Client: What stands out at this site on the HNH endonuclease signature motif containing protein from Enterobacteriaceae?

Consultant: A phenylalanine on a target helix, surrounded by side chains from our 74-residue minibinder. All structures and outcomes here are computed, not measured.

Client: The target sequence is: MQARIGQGNFRAECLRLYPAGPVTGITFQPLLRASHIKPWSACQTAKERLDPHNGLMLAAHIDTLFDSGWISFANEGDILISNHLDFVTCDKLNLPERIIALPKSSYNYLQWHREYIFKG

The starting binder, our first reference, is: ISPEILAALEAYRVSPSPYARRLHRFLQKQIASIRRRARNASGEVDRQDILDEMEVYLANNIAGFLPDEARRAQ

Backbone model:
């Protein structure tokens, strides 16, 4: 199954929403991944899978943290840090306390991520 | 929260070191988050387990960070 059909359009639309990676500020697009908030495999419809509001432009190491649930985001942009990460690690990663406020169309996906992916 | 952890948190809050003040702010955010999770727990046993884990988490972060002189104050 070609589960990634439409991924090129998804990335292009996510780049319109996030011309700079919201966590790192990186504008060099080859360093950014269009990362699903609600994972592609958990989506019930093509609409969810292709919705750019179900995406964030993340540097690879941030994508790893987010996709595995070590971090998540509040709707207003606060970075949520799992209590399985310590301060030394977070400080060395140079994570900001808050990113830009996220669009309302992303809120349901973010809530899903906080509930089912974030390690709490 | 044990008296030793509370004393360390206060020392970090008032420290002239920006590093110690960042640690204080980080731990306060984590405390608030963990307390909210504990309040939302479905039972008293689960709530107490979460609070016990918080104590360990704080102790580990304090031990891993203190300058040698600050650790001796523990």
């Amino acid at each position: 199954m070609q589960a990634r059909i439409g991924q090129g359009n998804f990335r292009a639309e996510c780049l319109r929403l996030y011309p700079a990676g919201p966590v790192t500020g990186i504008t060099f697009q080859p360093l950014l991944r269009a990362s699903h908030i609600k994972p592609w495999s958990a989506c019930q419809t093509a609409k969810e899978r292709l919705d750019p509001h179900n995406g964030l432009m993340l540097a690879a190491h941030i994508d790893t943290l987010f996709d595995s649930g070590w971090i998540s985001f509040a709707n207003e942009g606060d970075i949520l840090i799992s209590n399985h990460l310590d301060f030394v690690t977070c400080d060395k990663l140079n994570l900001p306390e808050r990113i830009i406020a996220l669009p309302k169309s992303s809120y349901n996906y973010l809530q899903w991520h906080r509930e089912y992916i974030f390690k709490g | 929260i044990s008296p030793e952890i509370l004393a360390a948190l206060e020392a970090y809050r008032v420290s002239p070191s920006p590093y110690a003040r960042r640690l204080h702010r980080f731990l306060q955010k984590q405390i608030a988050s963990i307390r909210r999770r504990a309040r939302n727990a479905s039972g008293e046993v689960d709530r107490q387990d979460i609070l016990d884990e918080m104590e360990v988490y704080l102790a580990n972060n304090i031990a891993g960070f203190l300058p040698d002189e600050a650790r001796r104050a523990q």

What is the expected effect of the binder mutation N61→D?

Consultant: It is expected to diminish binding. N61, on binder helix 3, rests against target D86 and hydrogen-bonds to the backbone of that phenylalanine, F87. The variant has no reliable placement, so explanations are inferences, but aspartate cannot donate a hydrogen bond and may repel D86.

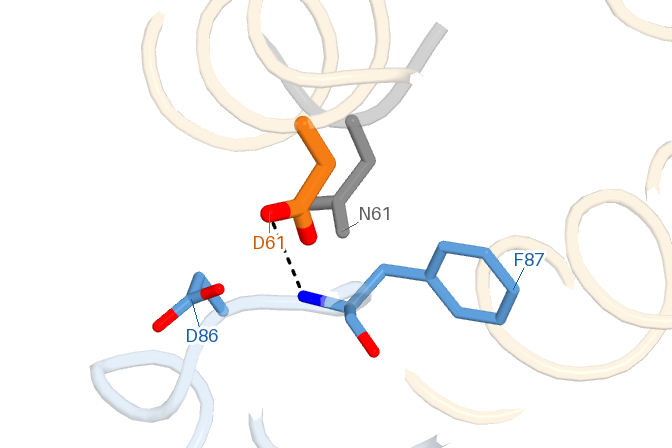
N61→D beside target D86 and F87, with the old side chain gray, the new one orange and target residues blue. In every panel, a dashed line is a polar contact in that particular model; the text goes by what most predictions agree on, which may be fewer bonds.

Client: Does L23→E tighten or loosen the complex?

Consultant: It loosens the modelled complex greatly. L23, on binder helix 2, lies against target F87. Glutamate probably puts charge where the ring favors a greasy neighbor.

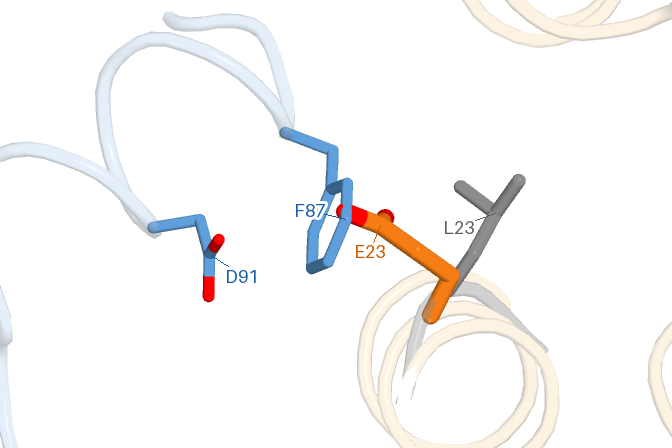
L23→E near target F87 and D91, overlaid on the reference pose.

Client: Would L23→W with R37→Y outcompete the reference?

Consultant: No, it is predicted to lose badly. Tryptophan may crowd target F87, while R37, further along helix 2, only grazes target N83 and G120. The variant's position is uncertain, and I cannot separate the mutations.

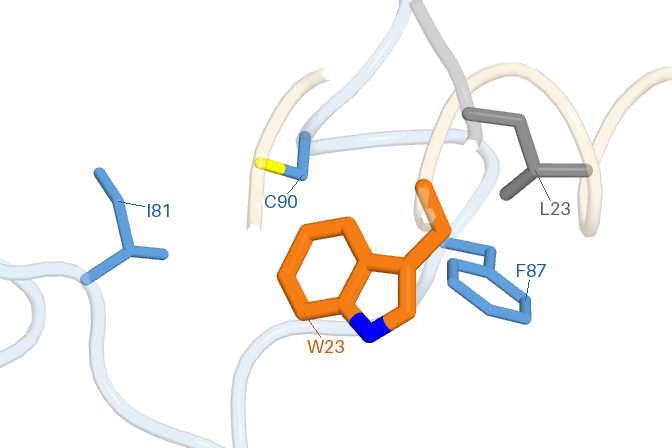
L23→W with target I81, F87 and C90.

Client: What should I expect from Y19→K with F26→M?

Consultant: Much weaker predicted binding. Both helix 2 rings touch target F87, and F26 also meets I81, D86 and C90. Flexible chains may cover that surface poorly, though either mutation could be responsible.

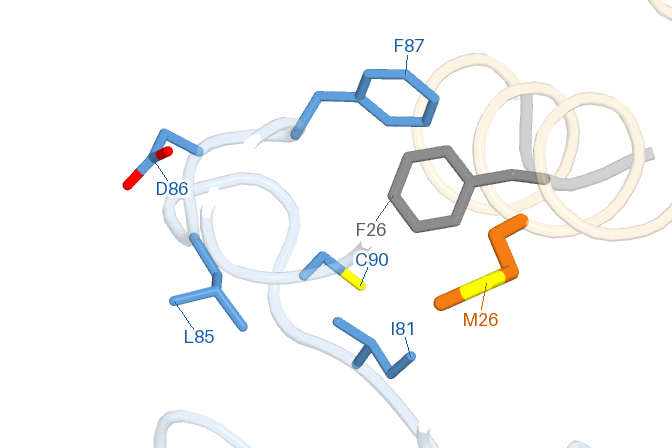
F26→M among target I81, L85, D86, F87 and C90.

Client: Is the complex tighter or looser with N61→K?

Consultant: Far looser in the model. Lysine might seem a partner for target D86, but both charges fare worse here than asparagine. I infer that the short, neutral amide suits the backbone bond to F87.

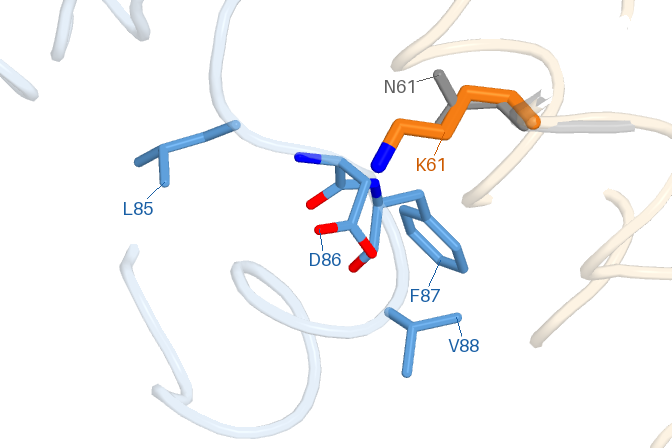
N61→K near target L85, D86, F87 and V88, overlaid on the reference pose.

Client: Would Y19→F beat the reference?

Consultant: No, it would plausibly lose in the model. It keeps the ring that meets target F87 and drops only the hydroxyl. A polar tip may help near target D91, but the contacts don't establish that.

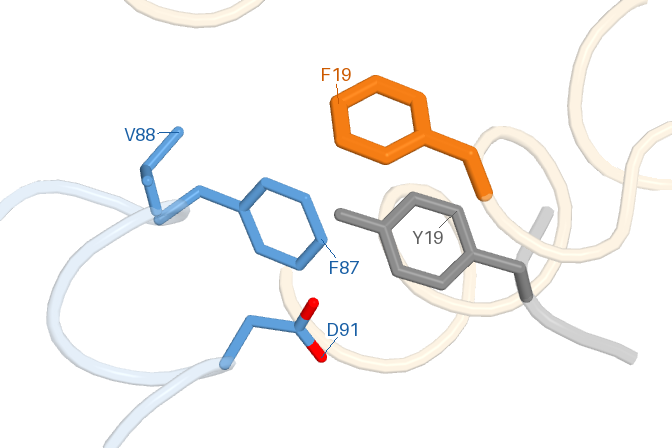
Y19→F with target F87, V88 and D91.

Client: How should Y57→T affect binding?

Consultant: It is expected to weaken it. From helix 3, Y57 leans on target N83 and hydrogen-bonds to the L85 backbone. Threonine retains a hydroxyl but is probably too short to reach.

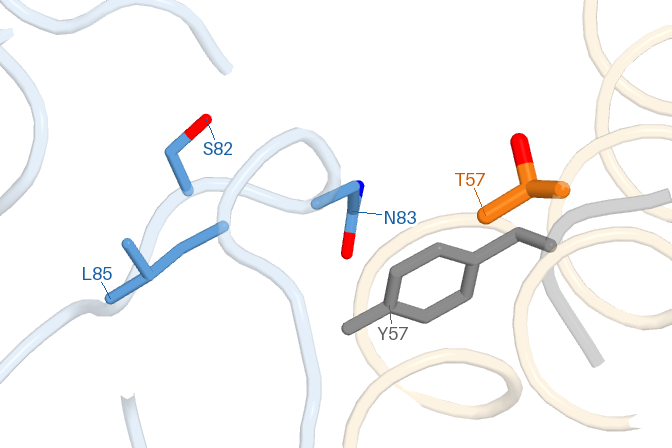
Y57→T with target S82, N83 and L85.

Client: What does R25→V with I34→V do to the complex?

Consultant: It loosens it sharply in the prediction. On helix 2, R25 forms a salt bridge with target E97, and I34 touches N83. The valines remove that charge and trim the other side chain; their shares of the loss are unknown.

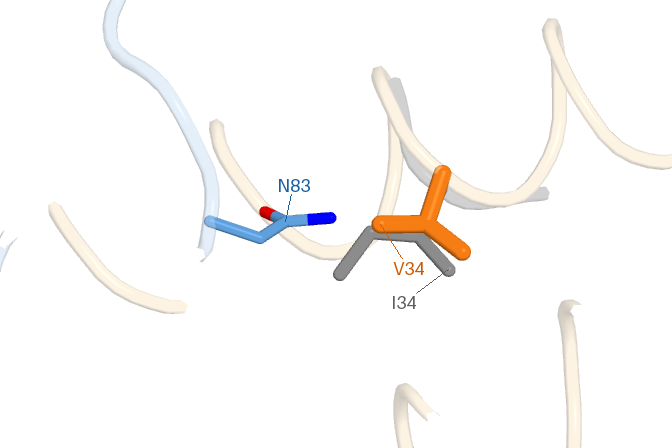
I34→V beside target N83.

Client: Could F26→L outcompete the reference?

Consultant: No, the model puts it far behind, without a dependable pose. Leucine is hydrophobic too, but presumably cannot span the target patch from I81 to C90 as the flat ring does.

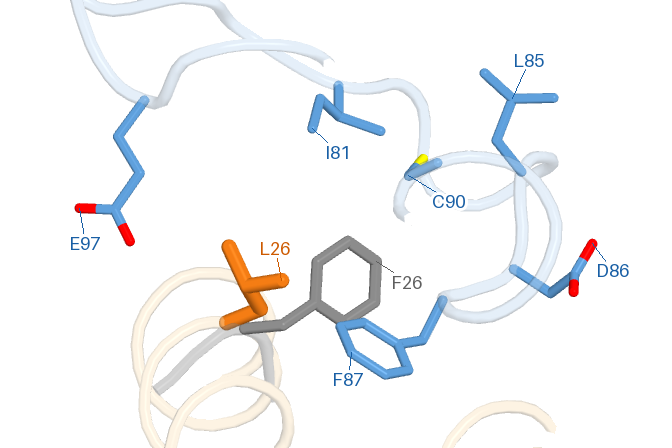
F26→L near target I81, L85, D86, F87, C90 and E97, overlaid on the reference pose.

Client: What is the forecast for Y57→L?

Consultant: Reduced predicted binding. Leucine offers bulk for target N83 but cannot hydrogen-bond to the L85 backbone. Taken with threonine, that suggests the position needs both reach and a hydroxyl.

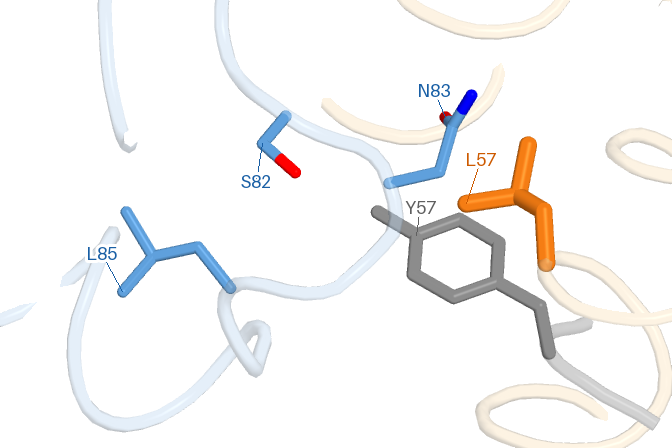
Y57→L with target S82, N83 and L85.

Client: Does F26→W tighten things or loosen them?

Consultant: It loosens the modelled complex considerably. Tryptophan stays aromatic but may be too large for the space beside target I81 and F87. With leucine also losing, shape seems decisive.

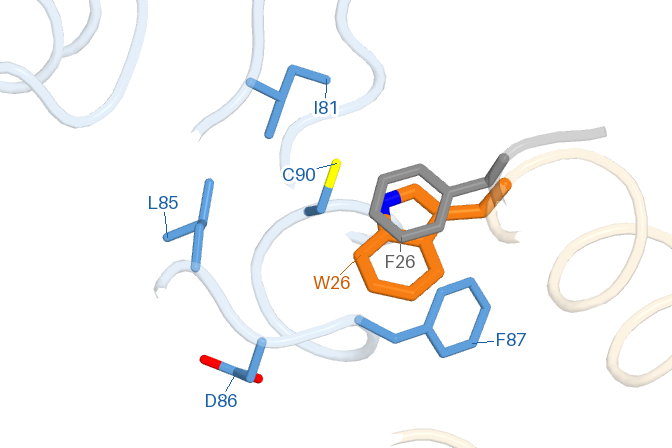
F26→W among target I81, L85, D86, F87 and C90.

Client: Would Q30→E win against the reference?

Consultant: No, a heavy loss is predicted. Q30, on helix 2, hydrogen-bonds to the backbone of target I81. Glutamate has nearly the same shape but no donor, which would matter if the partner is the carbonyl oxygen.

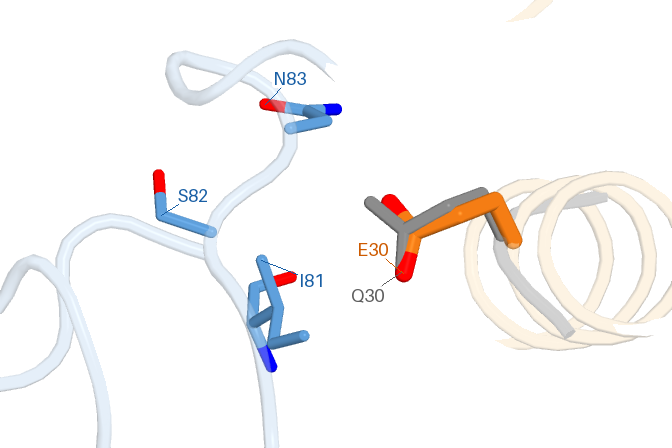
Q30→E near target I81, S82 and N83, overlaid on the reference pose.

Client: What effect is expected from Y19→R?

Consultant: Greatly enhanced binding, as modelled. Arginine keeps the contact with target F87, and binder K29 gains a hydrogen bond to the target's I79 backbone. Its flat, positive tip may suit an aromatic ring near acidic D91. This variant becomes the reference.

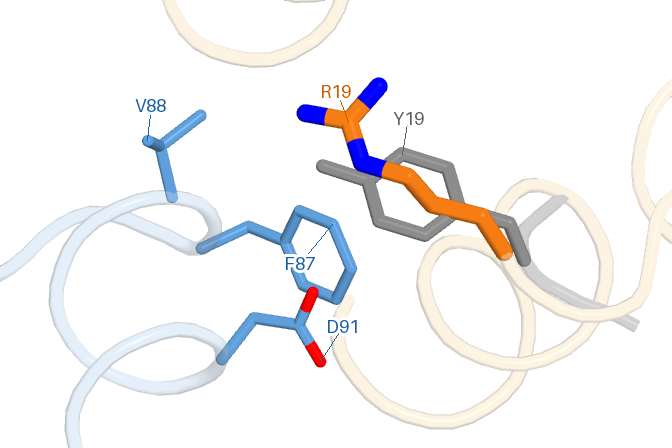
Y19→R with target F87, V88 and D91.

Client: Do A11→S and H24→Q together tighten or loosen the complex?

Consultant: They tighten it in the model. Neither position 11, on helix 1, nor 24, on helix 2, touches the target consistently before or after, so the contacts leave this unexplained. Both mutations join R19 in the reference.

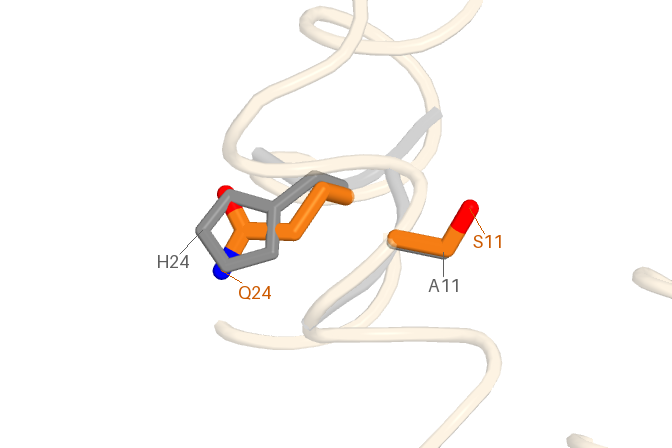
A11→S and H24→Q, with no target residue close enough to draw.

Client: Would L23→V with R37→V outcompete that reference?

Consultant: No, it is predicted to fall far short, with no trustworthy placement. L23 meets target F87, and R37 now rests on G120. Valine may be too short for either contact, and I cannot apportion the loss.

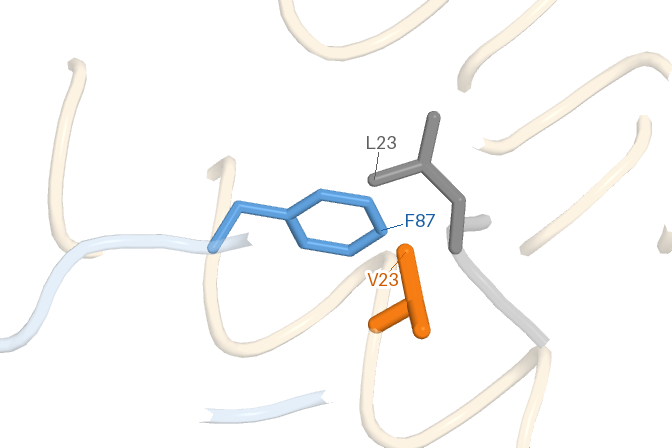
L23→V beside target F87.

Client: What should R19→Q do to binding?

Consultant: It is expected to diminish it greatly. In the reference, R19 touches target F87 and forms a salt bridge with D91. Glutamine keeps the ring contact but loses the bridge, while binder F26 and N61 lose contact with target D86. The charge seems to help seat the wider interface.

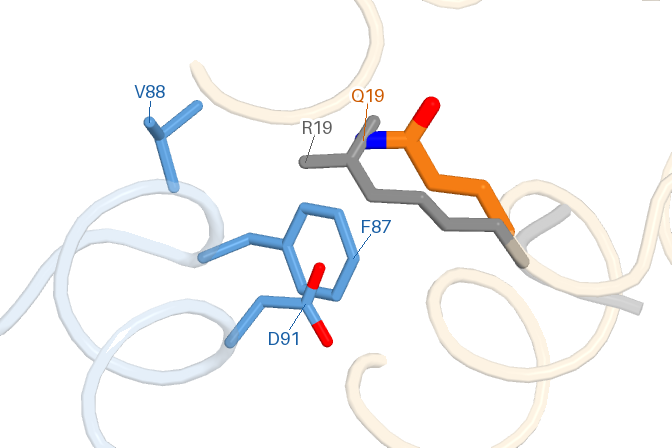
R19→Q with target F87, V88 and D91.

Client: Is the complex tighter or looser with I34→F?

Consultant: Tighter in the prediction. I34 now only brushes target N83, whereas phenylalanine sits against it, and binder Q30 gains a hydrogen bond to the target's S82 backbone. The larger ring plausibly fills a gap beside this loop. The mutation is kept.

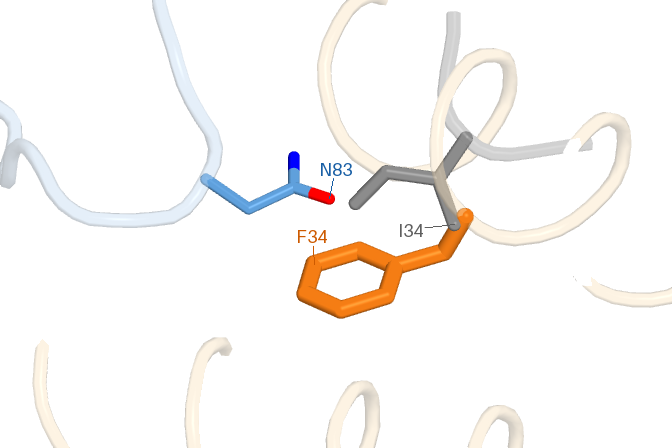
I34→F beside target N83.

Client: Which design comes out best overall?

Consultant: The one carrying A11→S, Y19→R, H24→Q and I34→F. It is predicted to bind far better than the start, with a confidently modelled interface.

Its sequence is: ISPEILAALESYRVSPSPRARRLQRFLQKQIASFRRRARNASGEVDRQDILDEMEVYLANNIAGFLPDEARRAQ

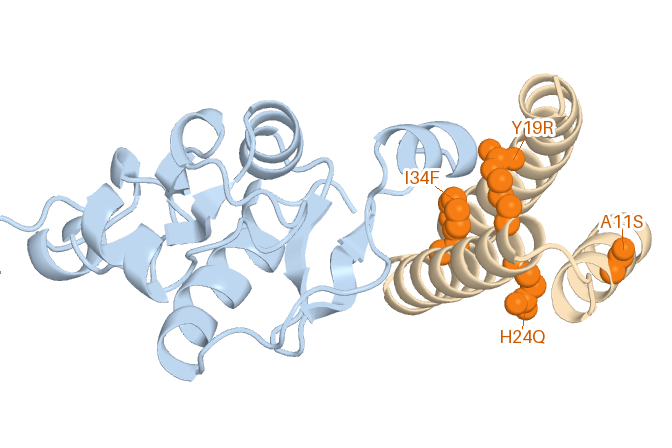
The whole final complex, with the target pale blue, the binder pale orange and side chains differing from the start as orange spheres.

Client: So what does this target want from a binder?

Consultant: The predictions favor enclosing target F87 with binder R19, R22, L23, F26 and F65. Position 26 prefers phenylalanine to smaller or larger hydrophobes. Leucine appears to suit 23, although only glutamate is tried there alone. Position 19 favors arginine, which combines ring contact with charge.

Around that core, the model pairs binder R19 and R22 with target D91, binder R25 with target E97, and binder D68 with target K92. R22, F65 and D68 are never varied, so their importance rests on contacts alone.

Along the target's backbone, the predictions favor neutral hydrogen-bonding side chains: glutamine at 30 for I81 and S82, tyrosine at 57 for L85, and asparagine at 61 for F87. Target N83 takes a phenylalanine at 34 and a hydrogen bond from binder R37.

They disfavor acids at 23, 30 and 61, lysine at 61, shorter side chains at 57, resizing 26, and giving up the positive charge at 19.